# Minibinder mutations against a Sphingomonadales SufE family protein

A tyrosine on a β-strand anchors this site on the target, a SufE family protein from Sphingomonadales. Around its ring lie hydrophobic side chains, a loop of small residues and a few charged groups.

Target sequence: MPLLFSDLADEWDAALDSDDRYRALIEFGRRLPPMDPALKTSATKVPGCSADVWVYPLEDNGLLRFQADSNADITRGVVAAIVSLVDGQTPAAILSTPIEAQLEALGLKRHLSANRTQGVPNMIARVREAAQRLAA

Starting minibinder, 73 residues: SREAERRRQFREILERFPGQGLPLEVFYMVAANPEEGPEAPEALKEFFRRRLSPEQFREFEEAAAEIEAIFAQ

In silico complex, binder last:
Amino acid sequence: MPLLFSDLADEWDAALDSDDRYRALIEFGRRLPPMDPALKTSATKVPGCSADVWVYPLEDNGLLRFQADSNADITRGVVAAIVSLVDGQTPAAILSTPIEAQLEALGLKRHLSANRTQGVPNMIARVREAAQRLAA
Amino acid sequence: SREAERRRQFREILERFPGQGLPLEVFYMVAANPEEGPEAPEALKEFFRRRLSPEQFREFEEAAAEIEAIFAQ
Repeated sequence: MPLLFSDLADEWDAALDSDDRYRALIEFGRRLPPMDPALKTSATKVPGCSADVWVYPLEDNGLLRFQADSNADITRGVVAAIVSLVDGQTPAAILSTPIEAQLEALGLKRHLSANRTQGVPNMIARVREAAQRLAA
Repeated sequence: SREAERRRQFREILERFPGQGLPLEVFYMVAANPEEGPEAPEALKEFFRRRLSPEQFREFEEAAAEIEAIFAQ
């Protein structure tokens, strides 16, 4: 079952309070497929995150697929949100995706602590660097 | 420097194995970091063996051997 950003956005917009928003994000992160342990290395670890976060792109017939995980439930939801915006797309589509604007439209930083969102720029950079490398 | 020379050798390998950039970058970084432990490069090879086509894996394995040689110097 594909991981759809619109599913998160729908639950987020329907949330009654901050606790419901946290629950929606945690549940969204639980939908990430398991990441192969071989890929959880220092090389795939995203720097600047207070939790451990791993992101690794794989090419599949001109599309990029992303494996990702985190050892913290809310942070796993955050990286799942980013992955849902780019997974299964061409490098060109990923590079033209307004990831920051989509996350800002949810108000993610307004509802989460700084240490849970401080790594978001580096998560996005990891995704864009992969797309840039394959587009070249 | 030693690191700069190793990066140059790696870039030369990448040029000879086009289309392998994503698997080889993660392999290089793991091979370069002894804190990963001796089993981490082998775990990556096994992951890619299952994921890549036989021809792609043969090319990956040839390139990975050259990368390992960089760090044996």

All structures and binding outcomes here are predicted by computation, and none is measured.

In the starting design, binder helices 2 and 3 meet that tyrosine, target Tyr56, through Leu22, Val26 and Phe48. The loop between them hydrogen-bonds to target Ser42, while binder Glu25 and Arg50 form salt bridges with target Arg133 and Asp36, respectively. Each variant is made from, and compared with, the best design so far, called the working design.

## 1. N33H

The predicted verdict on the N33H variant is strongly detrimental. Asn33, in the binder's loop, hydrogen-bonds to target Ser42, but with histidine no reliable complex emerges. The bulkier ring may not fit where the two loops meet.

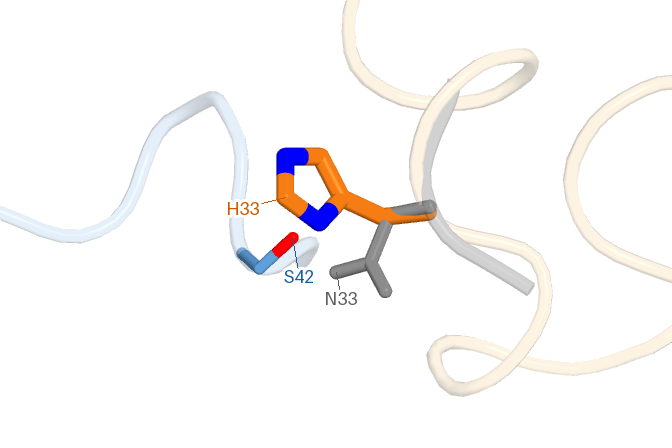
N33H laid onto the earlier design's pose near target Ser42, with the old side chain gray, the new one orange and target residues blue. Here and below, any dashes link polar atoms that lie close in one sampled model; a bond that most other predictions lack is treated as absent in the text.

## 2. V26A

V26A is worth a look, because it is predicted to impair binding severely. Val26 on binder helix 2 rests against target Tyr56, whereas the alanine variant cannot be placed with confidence. A lone methyl group is probably too short to cover the ring.

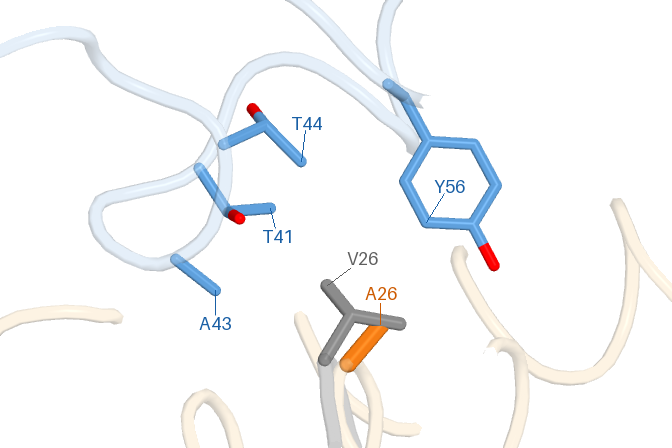
V26A with target Thr41, Ala43, Thr44 and Tyr56.

## 3. L44F

The L44F variant is expected to bind far less tightly than the working design. Leu44 on binder helix 3 only grazes target Ala38 and Leu39, yet phenylalanine leaves the binding mode uncertain. Light contact need not mean spare room, and the rigid ring may crowd the interface or the binder's own helices.

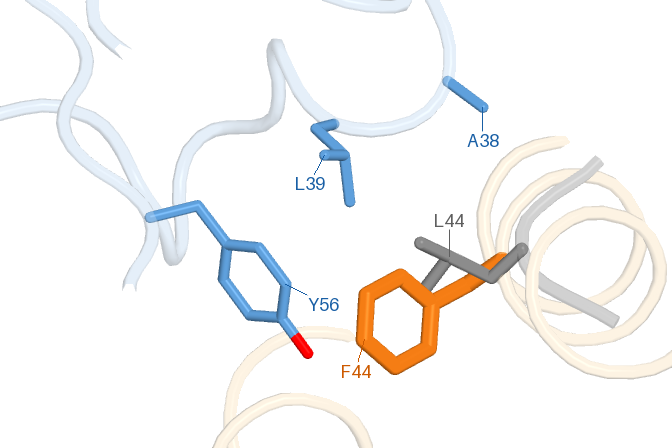
L44F with target Ala38, Leu39 and Tyr56.

## 4. E36D

For the E36D variant, the computed verdict is beneficial. Glu36 in the binder's loop lies against target Thr41 and hydrogen-bonds to the backbone and side chain of target Ser42. Aspartate keeps these interactions and also packs against Ser42. Its shorter side chain plausibly holds the same charge in place with less flexibility. E36D joins the working design.

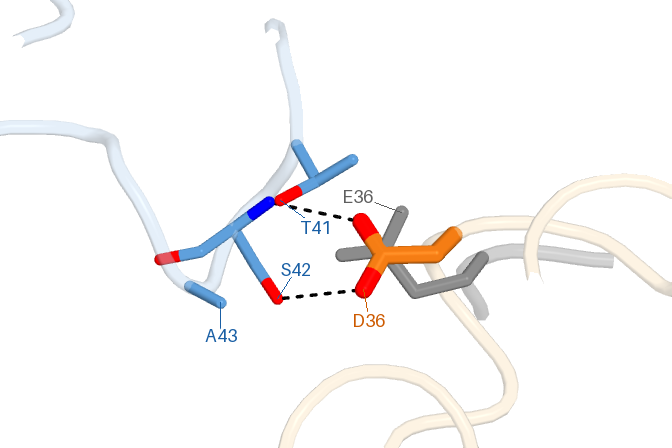
E36D with target Thr41, Ser42 and Ala43.

## 5. L22V

L22V deserves attention because it sharply weakens modelled binding. Leu22 on binder helix 2 makes a backbone hydrogen bond to target Tyr56 and nestles against target Pro57 and Leu134. Valine yields no trustworthy pose. Being shorter and branched near the backbone, it may miss this patch or disturb the hydrogen bond.

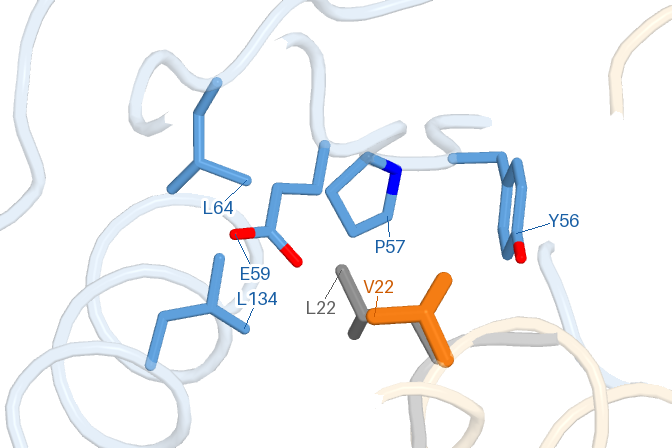
L22V laid onto the earlier design's pose, with target Tyr56, Pro57, Leu64 and Leu134.

## 6. A43S

The A43S variant is predicted to bind much more weakly than the working design. Ala43 on binder helix 3 packs against target Ala38, which serine hardly reaches. A hydroxyl probably suits this small nonpolar contact poorly, and serine also favors helices less than alanine does.

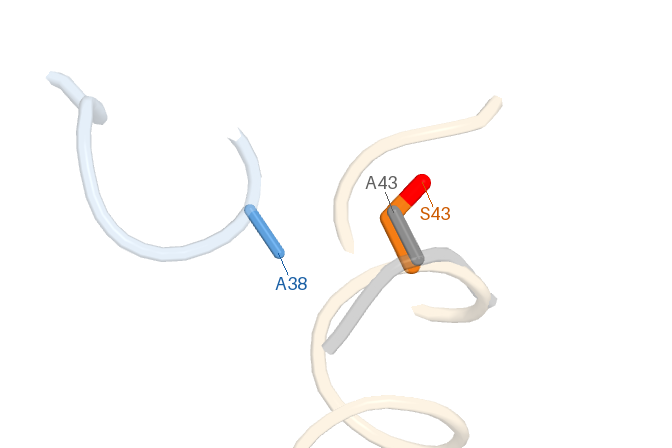
Binder mutation A43S with target Ala38.

## 7. Q56R

Prediction rates the Q56R variant inconsequential. Gln56 on binder helix 4 has no consistent contact with the target. Arginine forms a salt bridge with target Glu59, and binder Phe47 gains contact with target Gln67. Such a bridge may barely repay the cost of shedding water and ordering a long side chain. The working design keeps glutamine.

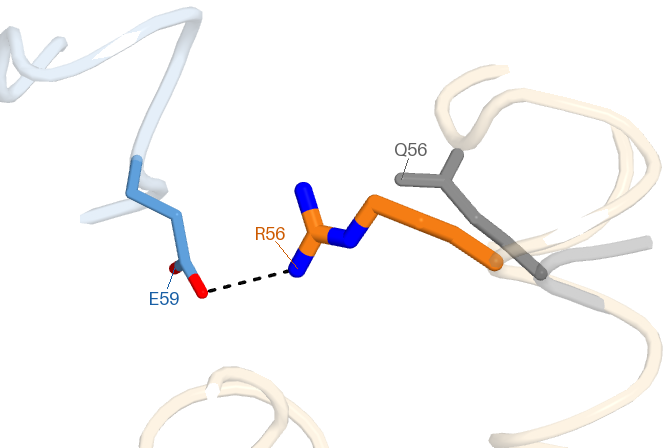
Binder mutation Q56R with target Glu59.

## 8. V30H

V30H is of interest because it greatly impairs predicted binding. Val30 on binder helix 2 sits against target Thr41, and the histidine variant finds no dependable placement. This spot seems to suit a compact nonpolar group better than a larger polar ring.

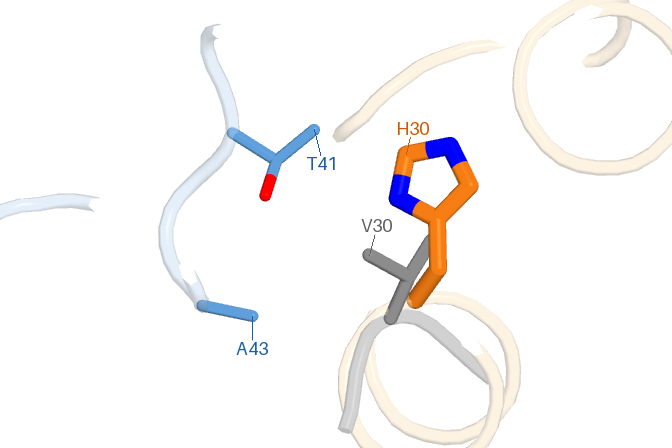
V30H with target Thr41 and Ala43.

## 9. M29W

The M29W variant is modelled as binding less tightly than the working design. Met29 on binder helix 2 touches target Ala43. Tryptophan retains that contact and adds packing and a hydrogen bond with target Ser42. These gains do not explain the decline, and they show that added contacts need not improve a design.

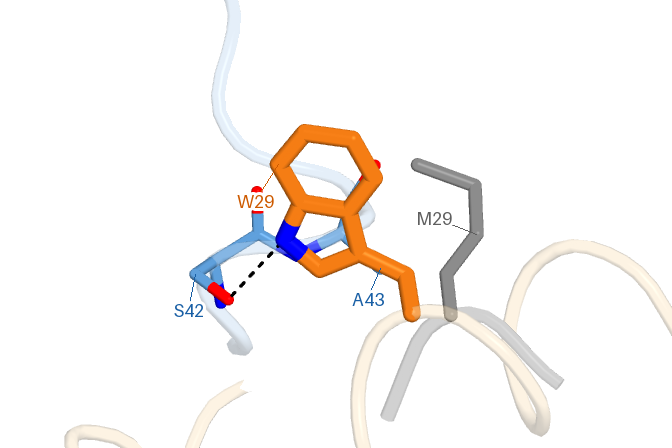
M29W with target Ser42 and Ala43.

## 10. V26L

The computed verdict on the V26L variant is strongly beneficial. At binder position 26, valine packs against target Tyr56, while leucine reaches both Tyr56 and target Thr44. Together with the alanine result, this suggests a space between the target's strand and loop that a longer hydrophobic side chain fills better. V26L is carried forward alongside E36D.

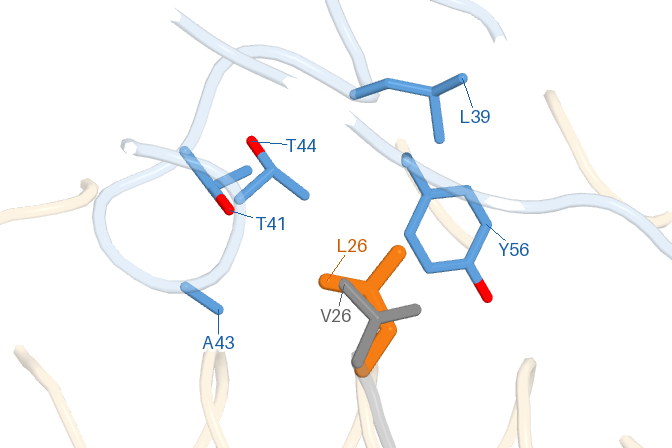
V26L with target Leu39, Thr41, Ala43, Thr44 and Tyr56.

## 11. N33S

N33S merits a look because it leaves predicted binding about where it is. The hydrogen bond from binder Asn33 to target Ser42 gives way to a faint touch, while binder Glu35 now packs against Ser42. The bond therefore looks dispensable, which points to size or shape as the problem with histidine. Asn33 stays.

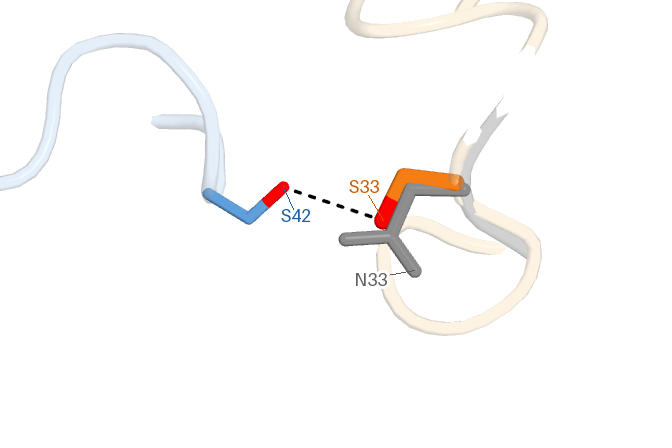
N33S with target Ser42.

## 12. F47R

The F47R variant is expected to hold the target far less tightly than the working design does. Phe47 on binder helix 3 lies across target Asp36, Leu39 and Leu58. With arginine, no convincing complex forms. Although it could in principle pair with the aspartate, its charge is probably a poor match for the leucines.

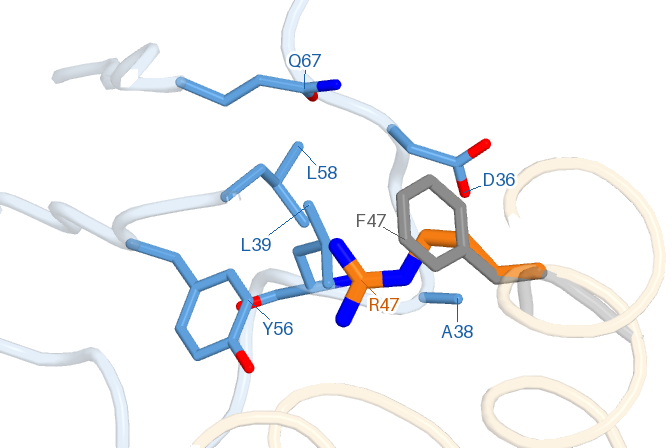
F47R laid onto the earlier design's pose, with target Asp36, Leu39, Tyr56 and Leu58.

## 13. L26N

Prediction judges the L26N variant highly detrimental. Asparagine at binder position 26 still meets target Tyr56 but loses target Thr44. Binder Leu22 also loses its backbone hydrogen bond to Tyr56 and its packing against target Pro57. Asparagine resembles leucine in shape, so its polarity is the likely cause of this wider loosening.

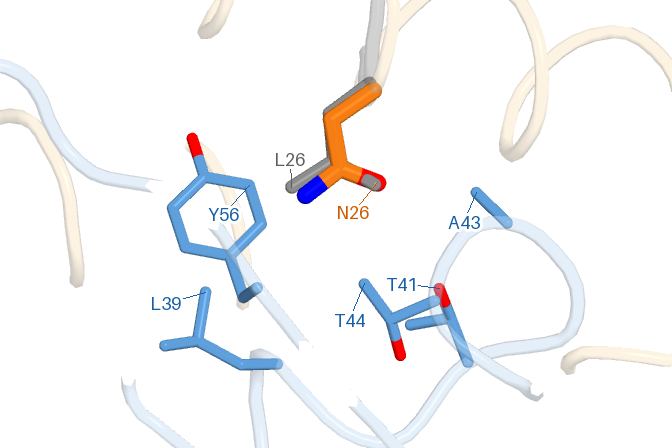
L26N with target Leu39, Thr41, Thr44 and Tyr56.

## 14. L22F

L22F is worth noting because it scarcely moves computed binding. Phenylalanine at binder position 22 preserves the backbone hydrogen bond to target Tyr56 and the contacts with Pro57 and Leu134, and it also reaches target Leu64, Ala130 and Arg133. The patch appears to accept a larger hydrophobic group without rewarding it. Leucine is retained.

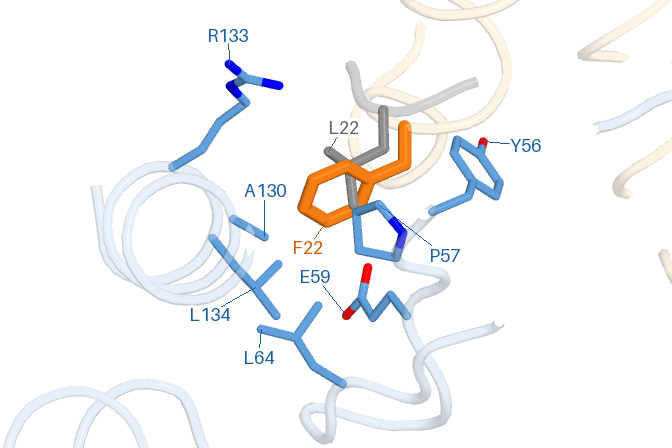
L22F with target Tyr56, Pro57, Leu64, Ala130, Arg133 and Leu134.

## 15. Q56R

The Q56R variant, now made with V26L in place, is predicted to bind about as tightly as the working design. The binder's glutamine has no lasting target contact, and this time arginine only brushes target Glu59. That pairing seems to matter little in either background, and the mutation is not kept.

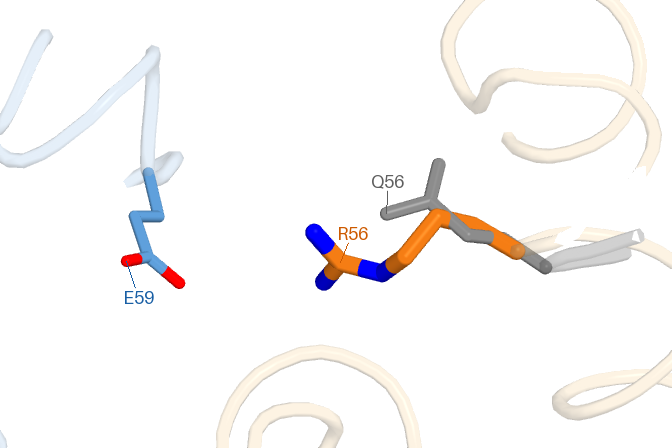
Binder mutation Q56R near target Glu59.

## 16. P23L

The modelled verdict on the P23L variant is detrimental. At this position on binder helix 2, proline and leucine both merely skim target Tyr56, but the mutation costs binder Phe48 its packing against that ring. The effect may be indirect, with proline helping to set how the binder's helices sit around the tyrosine.

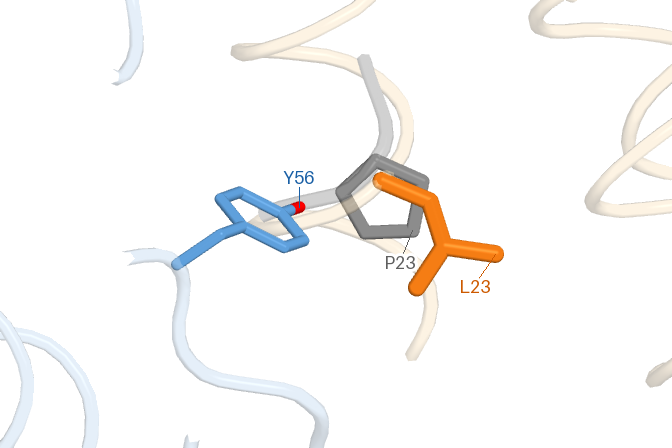
P23L with target Tyr56.

## 17. F47K

F47K is instructive because it is expected to impair binding severely. Binder Phe47 covers target Asp36, Leu39 and Leu58, while the lysine variant has no well-defined pose. As with arginine, a flexible, positively charged chain seems unable to replace a flat nonpolar ring here.

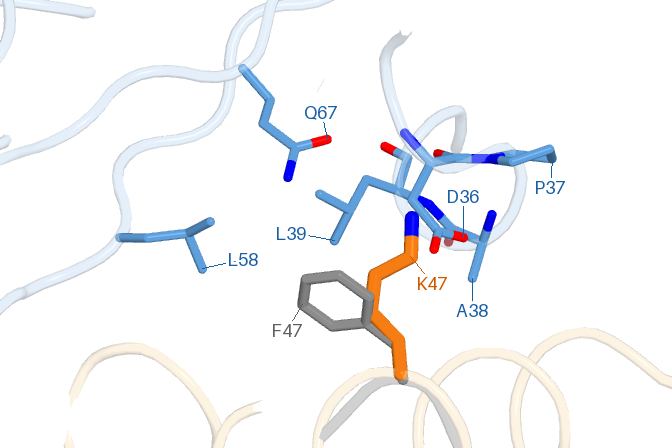
F47K laid onto the earlier design's pose, with target Asp36, Leu39, Leu58 and Gln67.

## The final design

The best design overall is E36D/V26L. It is predicted to bind far better than the starting design, and its interface is modelled with confidence.

Final sequence: SREAERRRQFREILERFPGQGLPLELFYMVAANPEDGPEAPEALKEFFRRRLSPEQFREFEEAAAEIEAIFAQ

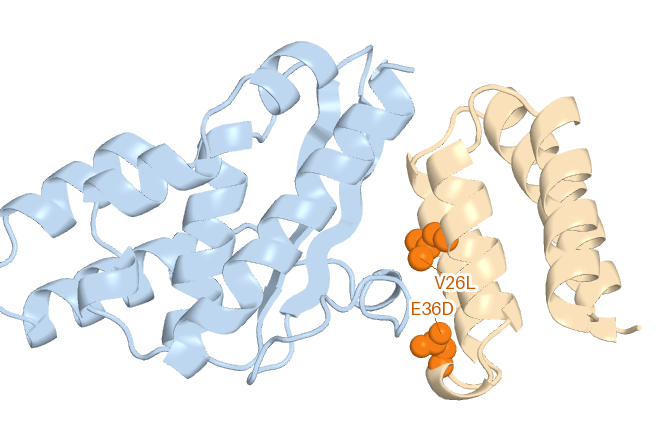
The whole final complex, with the target pale blue, the binder pale orange and the E36D/V26L side chains as orange spheres.

## What this target wants from a binder

The predictions favor hydrophobic cover on and around target Tyr56. Binder position 26 does best with leucine, which spans target Tyr56 and Thr44, while binder Phe48 also meets the ring. Binder position 22 makes the backbone hydrogen bond and needs a large nonpolar side chain, either leucine or phenylalanine. Binder Phe47 suits the patch formed by target Leu39 and Leu58.

At the target's loop, the predictions favor compact partners: aspartate at binder position 36 to hydrogen-bond with target Ser42, asparagine or serine at binder 33, and valine at binder 30. The salt bridges from binder Glu25 and Arg50 persist, but no variant tests their worth.

On the binder, the predictions argue against short or polar residues at 26, valine at 22, serine at 43 and positive charge at 47. They also disfavor replacing Pro23 with leucine, as well as the rings tried at 29, 30, 33 and 44. Extra contacts alone, such as a salt bridge to target Glu59, need not help. The largest predicted gain comes from a better nonpolar fit beside the tyrosine.